# Antibody Fv variants against a Pseudomonas type 1 fimbrial protein

Target, a type 1 fimbrial protein from an unclassified Pseudomonas: MRAIPCEKVEANGRVLTVSLRLDPIGPVIDATNGVLSLTPGAGTATGVGLQVLHLSGGPWMLSQNQLLNTVLGPGTTSLNIPMSARYLQTASTITPGTANAVATYTIIYQ

Starting Fv: VH: DVQLQQSGAELVRPGASVKLSCKASGYNILYHVIHWVKQTPVHGLEWIGAIDPYRDEEAYSQKFKGKATKTADKSSSTAYMELRSLTSEDSAVYYCTILDIETLTQTYWGQGTLVTVSS VL: DIVMTQSPKSMSMSVGERVTLSCKASENVGNYISWYQQKPEQSPKLLIYGASTRHTGVPDRFTGSGSATDFTLTLSSVQAEDLADYYCGQNHGYPITFGAGTKLELK

A model of the two together, with the target as the first chain:
Amino acid sequence: MRAIPCEKVEANGRVLTVSLRLDPIGPVIDATNGVLSLTPGAGTATGVGLQVLHLSGGPWMLSQNQLLNTVLGPGTTSLNIPMSARYLQTASTITPGTANAVATYTIIYQ
Amino acid sequence: DVQLQQSGAELVRPGASVKLSCKASGYNILYHVIHWVKQTPVHGLEWIGAIDPYRDEEAYSQKFKGKATKTADKSSSTAYMELRSLTSEDSAVYYCTILDIETLTQTYWGQGTLVTVSS
Amino acid sequence: DIVMTQSPKSMSMSVGERVTLSCKASENVGNYISWYQQKPEQSPKLLIYGASTRHTGVPDRFTGSGSATDFTLTLSSVQAEDLADYYCGQNHGYPITFGAGTKLELK
């Protein structure tokens, strides 16, 4: 996720902290380790999930507010949230297929 | 295997800037996140920040925000870090490291660059 | 910031002894903790990642264990070449933080 538009911050010189929460659309494989289930359907791969990561290499924990590595100051017009992802084997065998995953996000300003 | 070669030692005056380099070979820099780490006897190992050259994205430790600027040259597989407004507290060994997607940690380390800030 | 506390600060051992190094995190870091070895005048080298997985080429005598907040690095039989500083580091989130290290000395 390279950039997310945000409302302009017009605080009285105040800097806001920002958190992000990623919520899975359906069942989750491992919320603590940021592992999403693949979108179900005919031809969908099995035995794998999609792990969402910070640039630190640590997991983007799901369904919890995660404090971002940035703050919003006066005049800020966009928020860039760097993420990476990898596929994980979650079962002893894998079947090939499509491998898409979806989550919703919520940005919390404080 | 992966080789990280860093630029040579720097002796600089307070208030100056220094630009450190880290050249990667053996790995395509586009697939790796480059990290920088400071080491001193007093504070030990301190993470400075990271850059993803493919996405041109970065993260910083709040302590080093404004002190350090990171860039990368994809064509030469070279990462750079500029330290500005140097003080004696910036005297340290600086390492570049590669976060490997398989290990999810600082897997490969450069040999380190000694920066000495003295009047 | 997640504080990584290593103990002991230093340790003197004889060749062949079993050594256990401790690393404690101030918050749950799952298994996103690594162990590094740093010999004099060298850069750190990765030993263990994911709390317990040996990096390629690391001898079997090195074993990492633990989860959440309490982690250990065990050398089953210390060799002369293991004289070094040992660091743990967490990269569960921002900022990445390291322990202060444990110095391993031979008697």

The site centered on the target's H54–P59 loop, flanked by strand residues Q51, L53 and R86. Light-chain CDR-L1 and CDR-L3 met this loop, heavy-chain CDR-H3 reached target R86, and CDR-H2 lay against target R2 and P82. Numbering is sequential along each chain. All structures and binding outcomes were computed, not measured. Each variant was built from and compared with the incumbent, the best design so far.

1. Light-chain G30R+Y94E changed a glycine without lasting contacts and a tyrosine that touched target H54, S56 and N69 and hydrogen-bonded to the L55 backbone. The pair was predicted to improve binding and became the incumbent. R30 reached target T32, while E94 stayed against H54 and hydrogen-bonded to S56. Either the added reach or the new polar pairing may have helped.

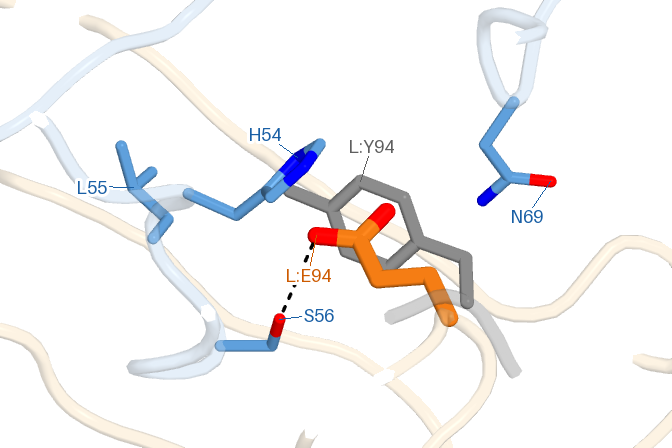
Light-chain Y94E beside target H54, L55, S56 and N69, with the old side chain gray, the new one orange and target residues blue. Dashes in these pictures mark polar contacts in a single prediction; a bond that most other predictions lack is treated as absent in the text.

2. In heavy-chain I101T + light-chain Y32W, the isoleucine had rested against target R86, and the tyrosine had covered G58 and P59 while hydrogen-bonding to N33 and Q51. Predicted binding was essentially unchanged, so the incumbent stayed. T101 kept a backbone hydrogen bond to target R86. W32 lost the target Q51 bond but kept the rest, suggesting that another aromatic donor could serve.

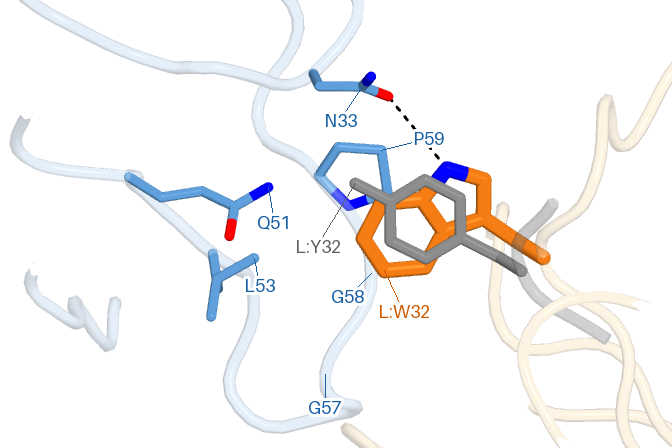
Light-chain Y32W with target N33, Q51, G58 and P59.

3. Heavy-chain I101V+L104F altered two residues lying against target R86, the leucine also touching L53. This variant was predicted to impair binding and was dropped. F104 kept both contacts, but V101 only grazed target R86 and lost its backbone hydrogen bond. A looser hold on that arginine may have contributed.

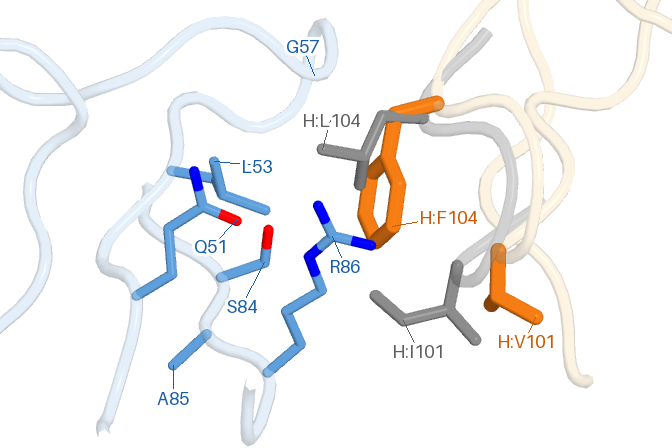
Heavy-chain I101V+L104F with target L53 and R86.

4. Heavy-chain H35Y+D56E replaced a histidine that touched target S56 and hydrogen-bonded to the L55 backbone, and an aspartate that skimmed R2. The mutations were predicted to impair binding severely and were discarded. The complex could not be modelled reliably, so crowding by the larger tyrosine remained only a conjecture.

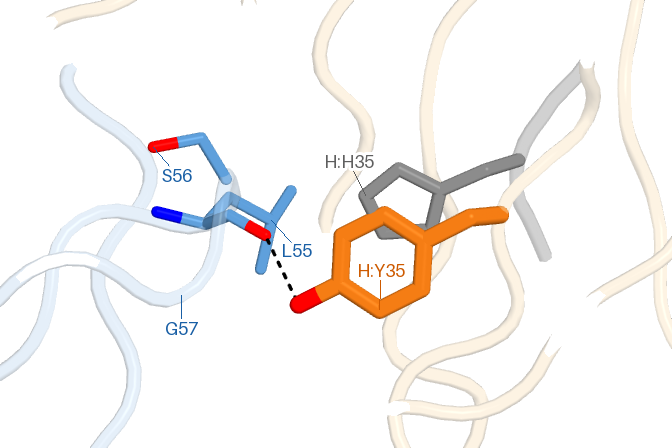
Heavy-chain H35Y with target L55, S56 and G57.

5. Before heavy-chain L104I + light-chain H92Y, the leucine met target L53 and R86, and the histidine met P59 and M61. The changes were predicted to impair binding and were not kept. I104 traded target L53 for G57, Y92 lost target M61, and light-chain Y32 lost its bond to target N33. Both replacements may have fitted their nonpolar neighbors less well.

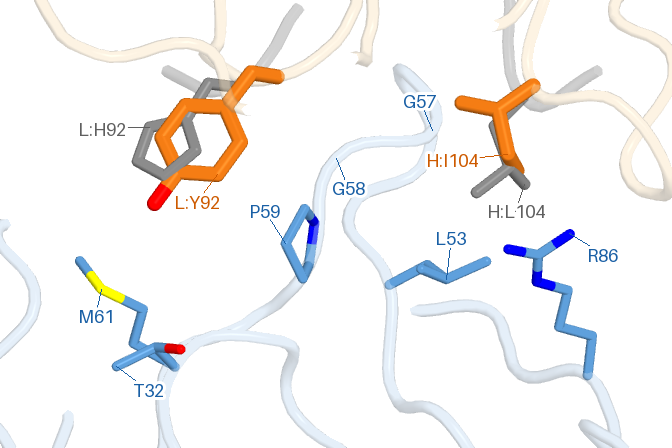
Heavy-chain L104I + light-chain H92Y with target L53, G57, P59, M61 and R86.

6. Light-chain R30T+E94I removed the arginine beside target T32 and the glutamate bonded to S56. Predicted binding held level, and the incumbent remained. T30 hardly reached target T32, and I94 lay against H54 and N69. The backbones of light-chain N91 and G93 gained hydrogen bonds to target S56, perhaps compensating for the glutamate.

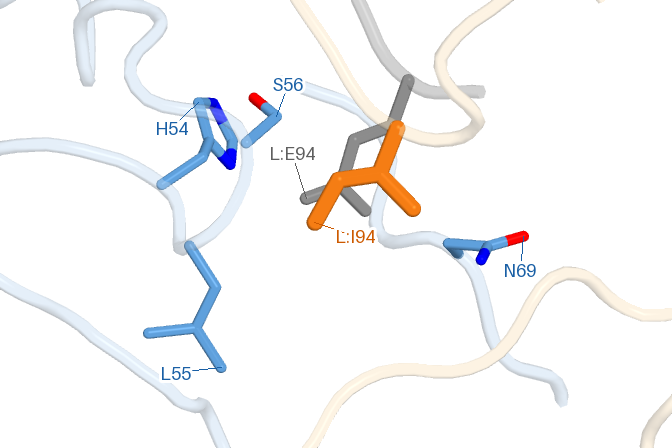
Light-chain E94I with target H54, S56 and N69.

7. Heavy-chain E57K + light-chain Y32F changed a glutamate touching target P82 and bonded to the M83 backbone, along with the tyrosine bonded to N33 and Q51. Predicted to impair binding, the variant was set aside. K57 exchanged the target M83 bond for one to the M1 backbone and lay against R2. F32 made neither of the tyrosine's hydrogen bonds. Lost polar anchoring, or a lysine beside an arginine, could have been responsible.

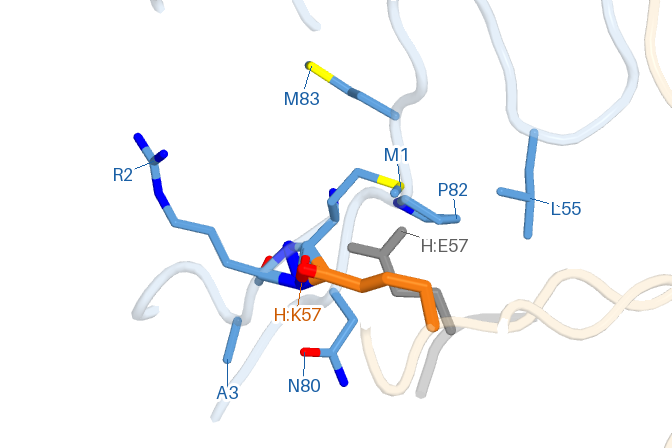
Heavy-chain E57K with target M1, R2, P82 and M83.

8. Heavy-chain R55H + light-chain Y32G replaced an arginine that brushed target M83 and the ring covering G58 and P59. This combination was predicted to impair binding and was rejected. Neither new residue held a contact, and light-chain H92 lost target P59 and M61. The missing ring seemed the likelier cause, since the arginine had touched so little.

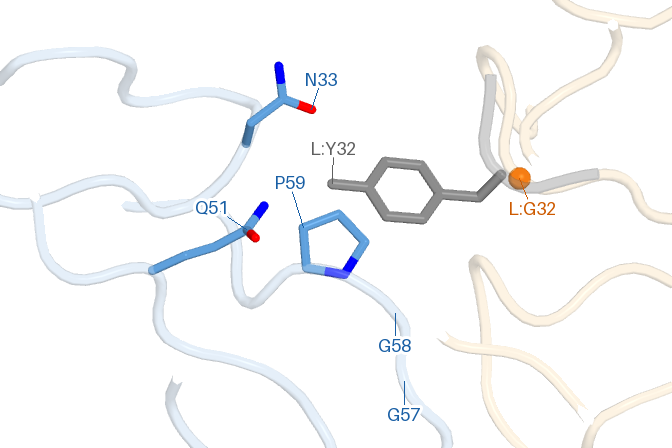
Light-chain Y32G with target N33, Q51, G58 and P59.

9. Heavy-chain L104Q + light-chain R30T altered the contacts with target L53 and R86, and with T32, respectively. The prediction showed little change in binding, leaving the incumbent in place. Q104 gave up target L53 but stayed against R86 and hydrogen-bonded to the G57 backbone, while T30 bonded to target N33. These polar gains may have offset the lost nonpolar contact.

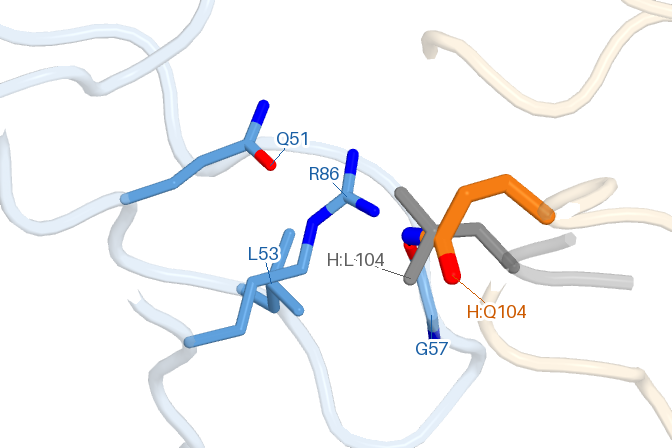
Heavy-chain L104Q with target L53, G57 and R86.

10. Heavy-chain L104R + light-chain N91Y changed the leucine beside target L53 and R86 and an asparagine bonded to the S56 and G58 backbone. Together they were predicted to impair binding greatly, and neither was retained. R104 bonded to the target G57 backbone but brought positive charge close to R86. Y91 kept only the backbone bond to target G58. Repulsion and the lost bond were both plausible costs.

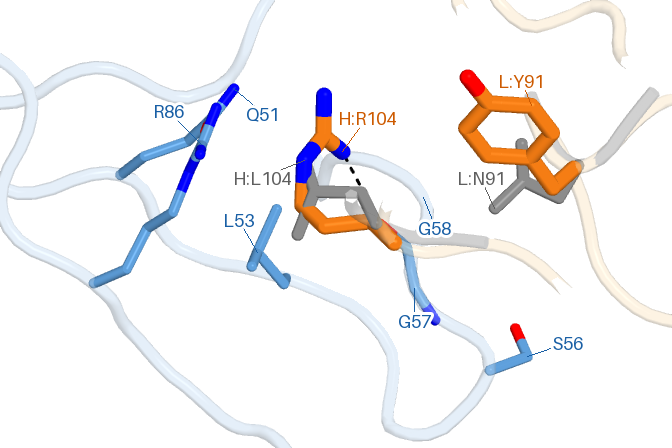
Heavy-chain L104R + light-chain N91Y with target S56, G57, G58 and R86.

11. In heavy-chain V33I + light-chain Y32F, the valine had touched target L55, and the tyrosine N33, Q51, G58 and P59. The variant was predicted to impair binding, so the incumbent stood. I33 still met target L55, but F32 kept only P59, and light-chain H92 lost target P59 and M61. As in variant 7, a ring without a hydrogen-bond donor appeared insufficient.

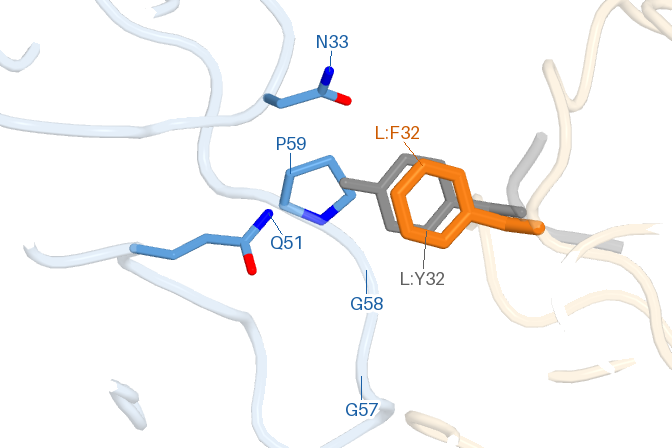
Light-chain Y32F with target N33, Q51, G58 and P59.

12. Light-chain R30I+I96L exchanged residues resting against target T32 and S56, respectively. Binding was predicted to stay about the same, and the pair was not adopted. Both replacements preserved those contacts. With the threonine variants, this suggested that light-chain position 30 did not require a positive charge.

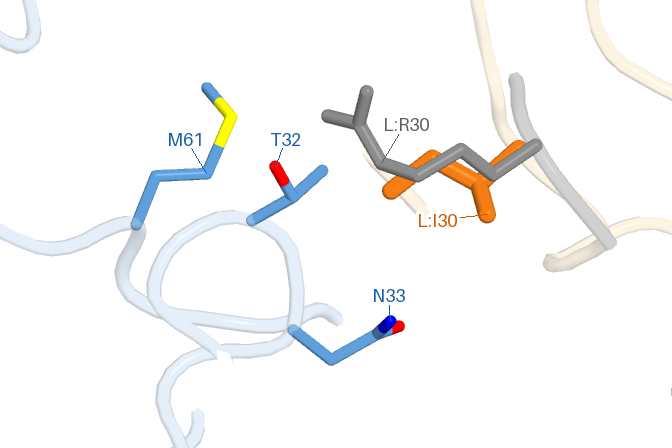
Light-chain R30I with target T32, N33 and M61.

13. Heavy-chain I101V + light-chain Y32G shortened the isoleucine against target R86 and removed the ring over G58 and P59. The pair was predicted to impair binding and was abandoned. This time V101 kept both its side-chain contact and its backbone bond with target R86, whereas G32 made no stable contact. That again pointed toward the missing aromatic group.

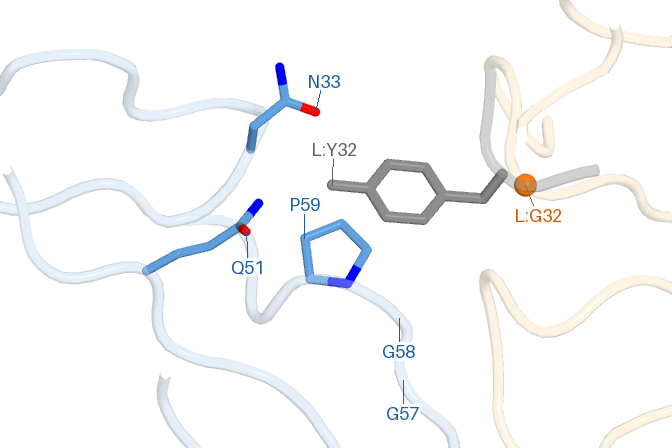
Light-chain Y32G with target N33, Q51, G58 and P59.

14. Heavy-chain L99Q+E102D replaced a leucine against target S56 and a glutamate that scarcely reached R86. These mutations were predicted to improve binding and entered the incumbent. Q99 only lightly touched target L55, S56 and G57, but the D102 backbone hydrogen-bonded to target R86, and heavy-chain L104 gained target G57. CDR-H3 may have settled more favorably, although neither mutation was tested alone.

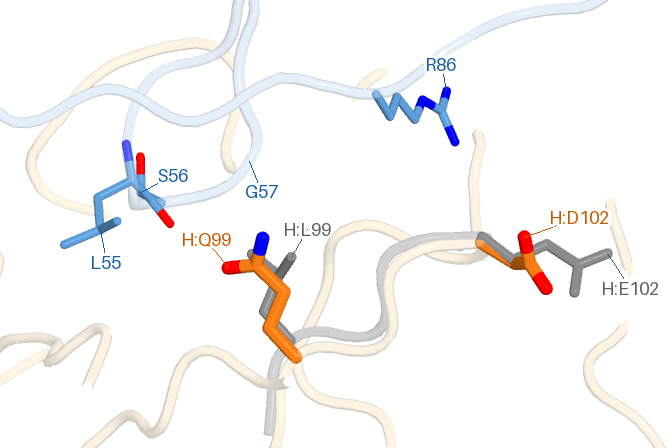
Heavy-chain L99Q+E102D with target L55, S56, G57 and R86.

15. Heavy-chain L104F + light-chain Y32R changed the leucine now spanning target L53, G57 and R86, and the tyrosine bonded to N33 and Q51. The variant was predicted to impair binding sharply and was discarded. F104 preserved the leucine's contacts. R32 bonded to the target G57 backbone but lost the tyrosine's bonds and approached R86, which lost its bond to the heavy-chain I101 backbone. Like charges were again a likely penalty.

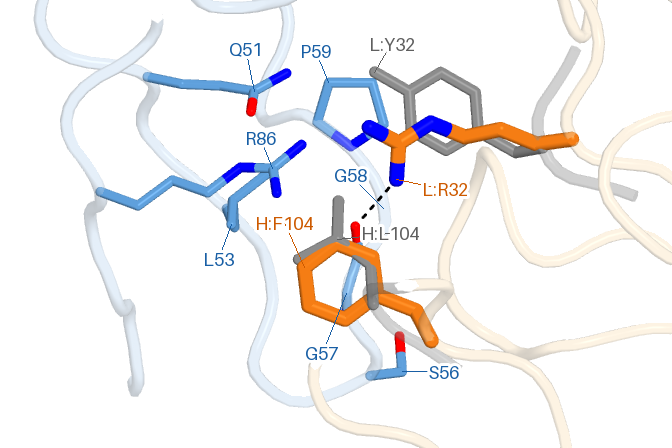
Heavy-chain L104F + light-chain Y32R with target L53, G57, P59 and R86.

16. Heavy-chain L104H + light-chain H92M replaced that same leucine and the histidine against target P59 and M61. They were predicted to impair binding by a wide margin and were dropped. M92 retained both contacts. H104 hydrogen-bonded to target R86 but left L53 and G57, while heavy-chain I101 and D102 each lost an interaction with target R86. Disturbed CDR-H3 seating may have outweighed the new bond.

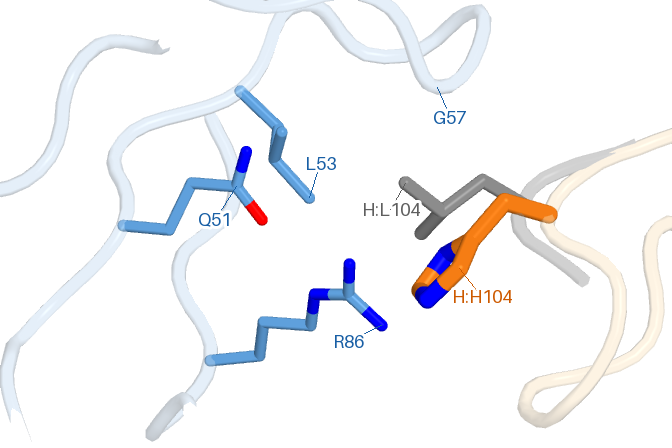
Heavy-chain L104H with target L53, G57 and R86.

17. Heavy-chain E57Q + light-chain P95S changed the glutamate at target P82 and M83 and a proline with no persistent contact. The pair was predicted to improve binding and was carried forward. Q57 kept the backbone bond to target M83 and the P82 contact while adding R2 and L55. S95 hydrogen-bonded to target N69. A neutral amide may have suited this partly nonpolar patch, though the serine could equally have supplied the gain.

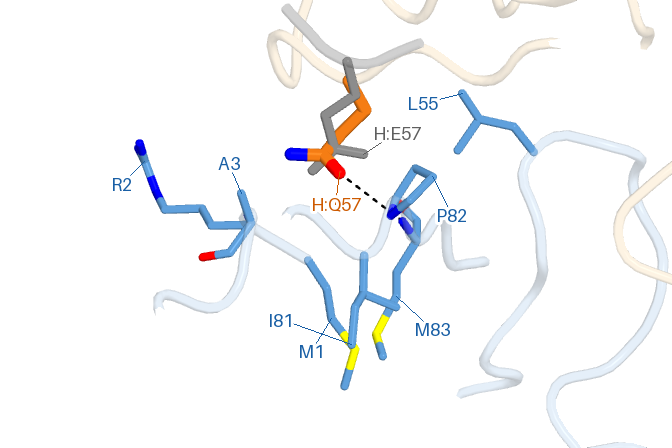
Heavy-chain E57Q with target R2, L55, P82 and M83.

The best design combined heavy-chain E57Q+L99Q+E102D with light-chain G30R+Y94E+P95S. It was predicted to bind far better than the start, with moderate confidence in the modelled interface.

Final Fv: VH: DVQLQQSGAELVRPGASVKLSCKASGYNILYHVIHWVKQTPVHGLEWIGAIDPYRDQEAYSQKFKGKATKTADKSSSTAYMELRSLTSEDSAVYYCTIQDIDTLTQTYWGQGTLVTVSS VL: DIVMTQSPKSMSMSVGERVTLSCKASENVRNYISWYQQKPEQSPKLLIYGASTRHTGVPDRFTGSGSATDFTLTLSSVQAEDLADYYCGQNHGESITFGAGTKLELK

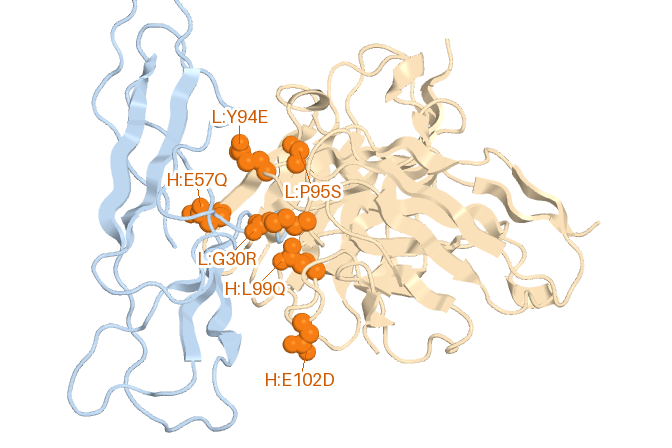
The final complex, with the target pale blue, the binder pale orange and side chains differing from the start as orange spheres.

For this target, the predictions favored a binder that surrounded the H54–P59 loop and supplied hydrogen bonds to its exposed backbone, as heavy-chain Q99 and light-chain N91 did in the final model. Light-chain position 32 was best served by an aromatic donor, tyrosine or tryptophan, covering target G58 and P59 and bonding to N33. Heavy-chain I101 and L104 provided aliphatic contact with target R86, with threonine and glutamine tolerated, respectively. Neutral polar residues were favored together at heavy-chain 57, near target P82 and M83, and light-chain 95, near target N69. Light-chain 30 and 94 accepted both polar and nonpolar side chains.

The predictions disfavored positive charge near target R86 and phenylalanine or glycine at light-chain 32. Variants with rings at heavy-chain 104, or replacements for heavy-chain H35 or light-chain N91 or H92, also fared poorly. Because every mutation came paired with another, these single-position preferences remained inferences.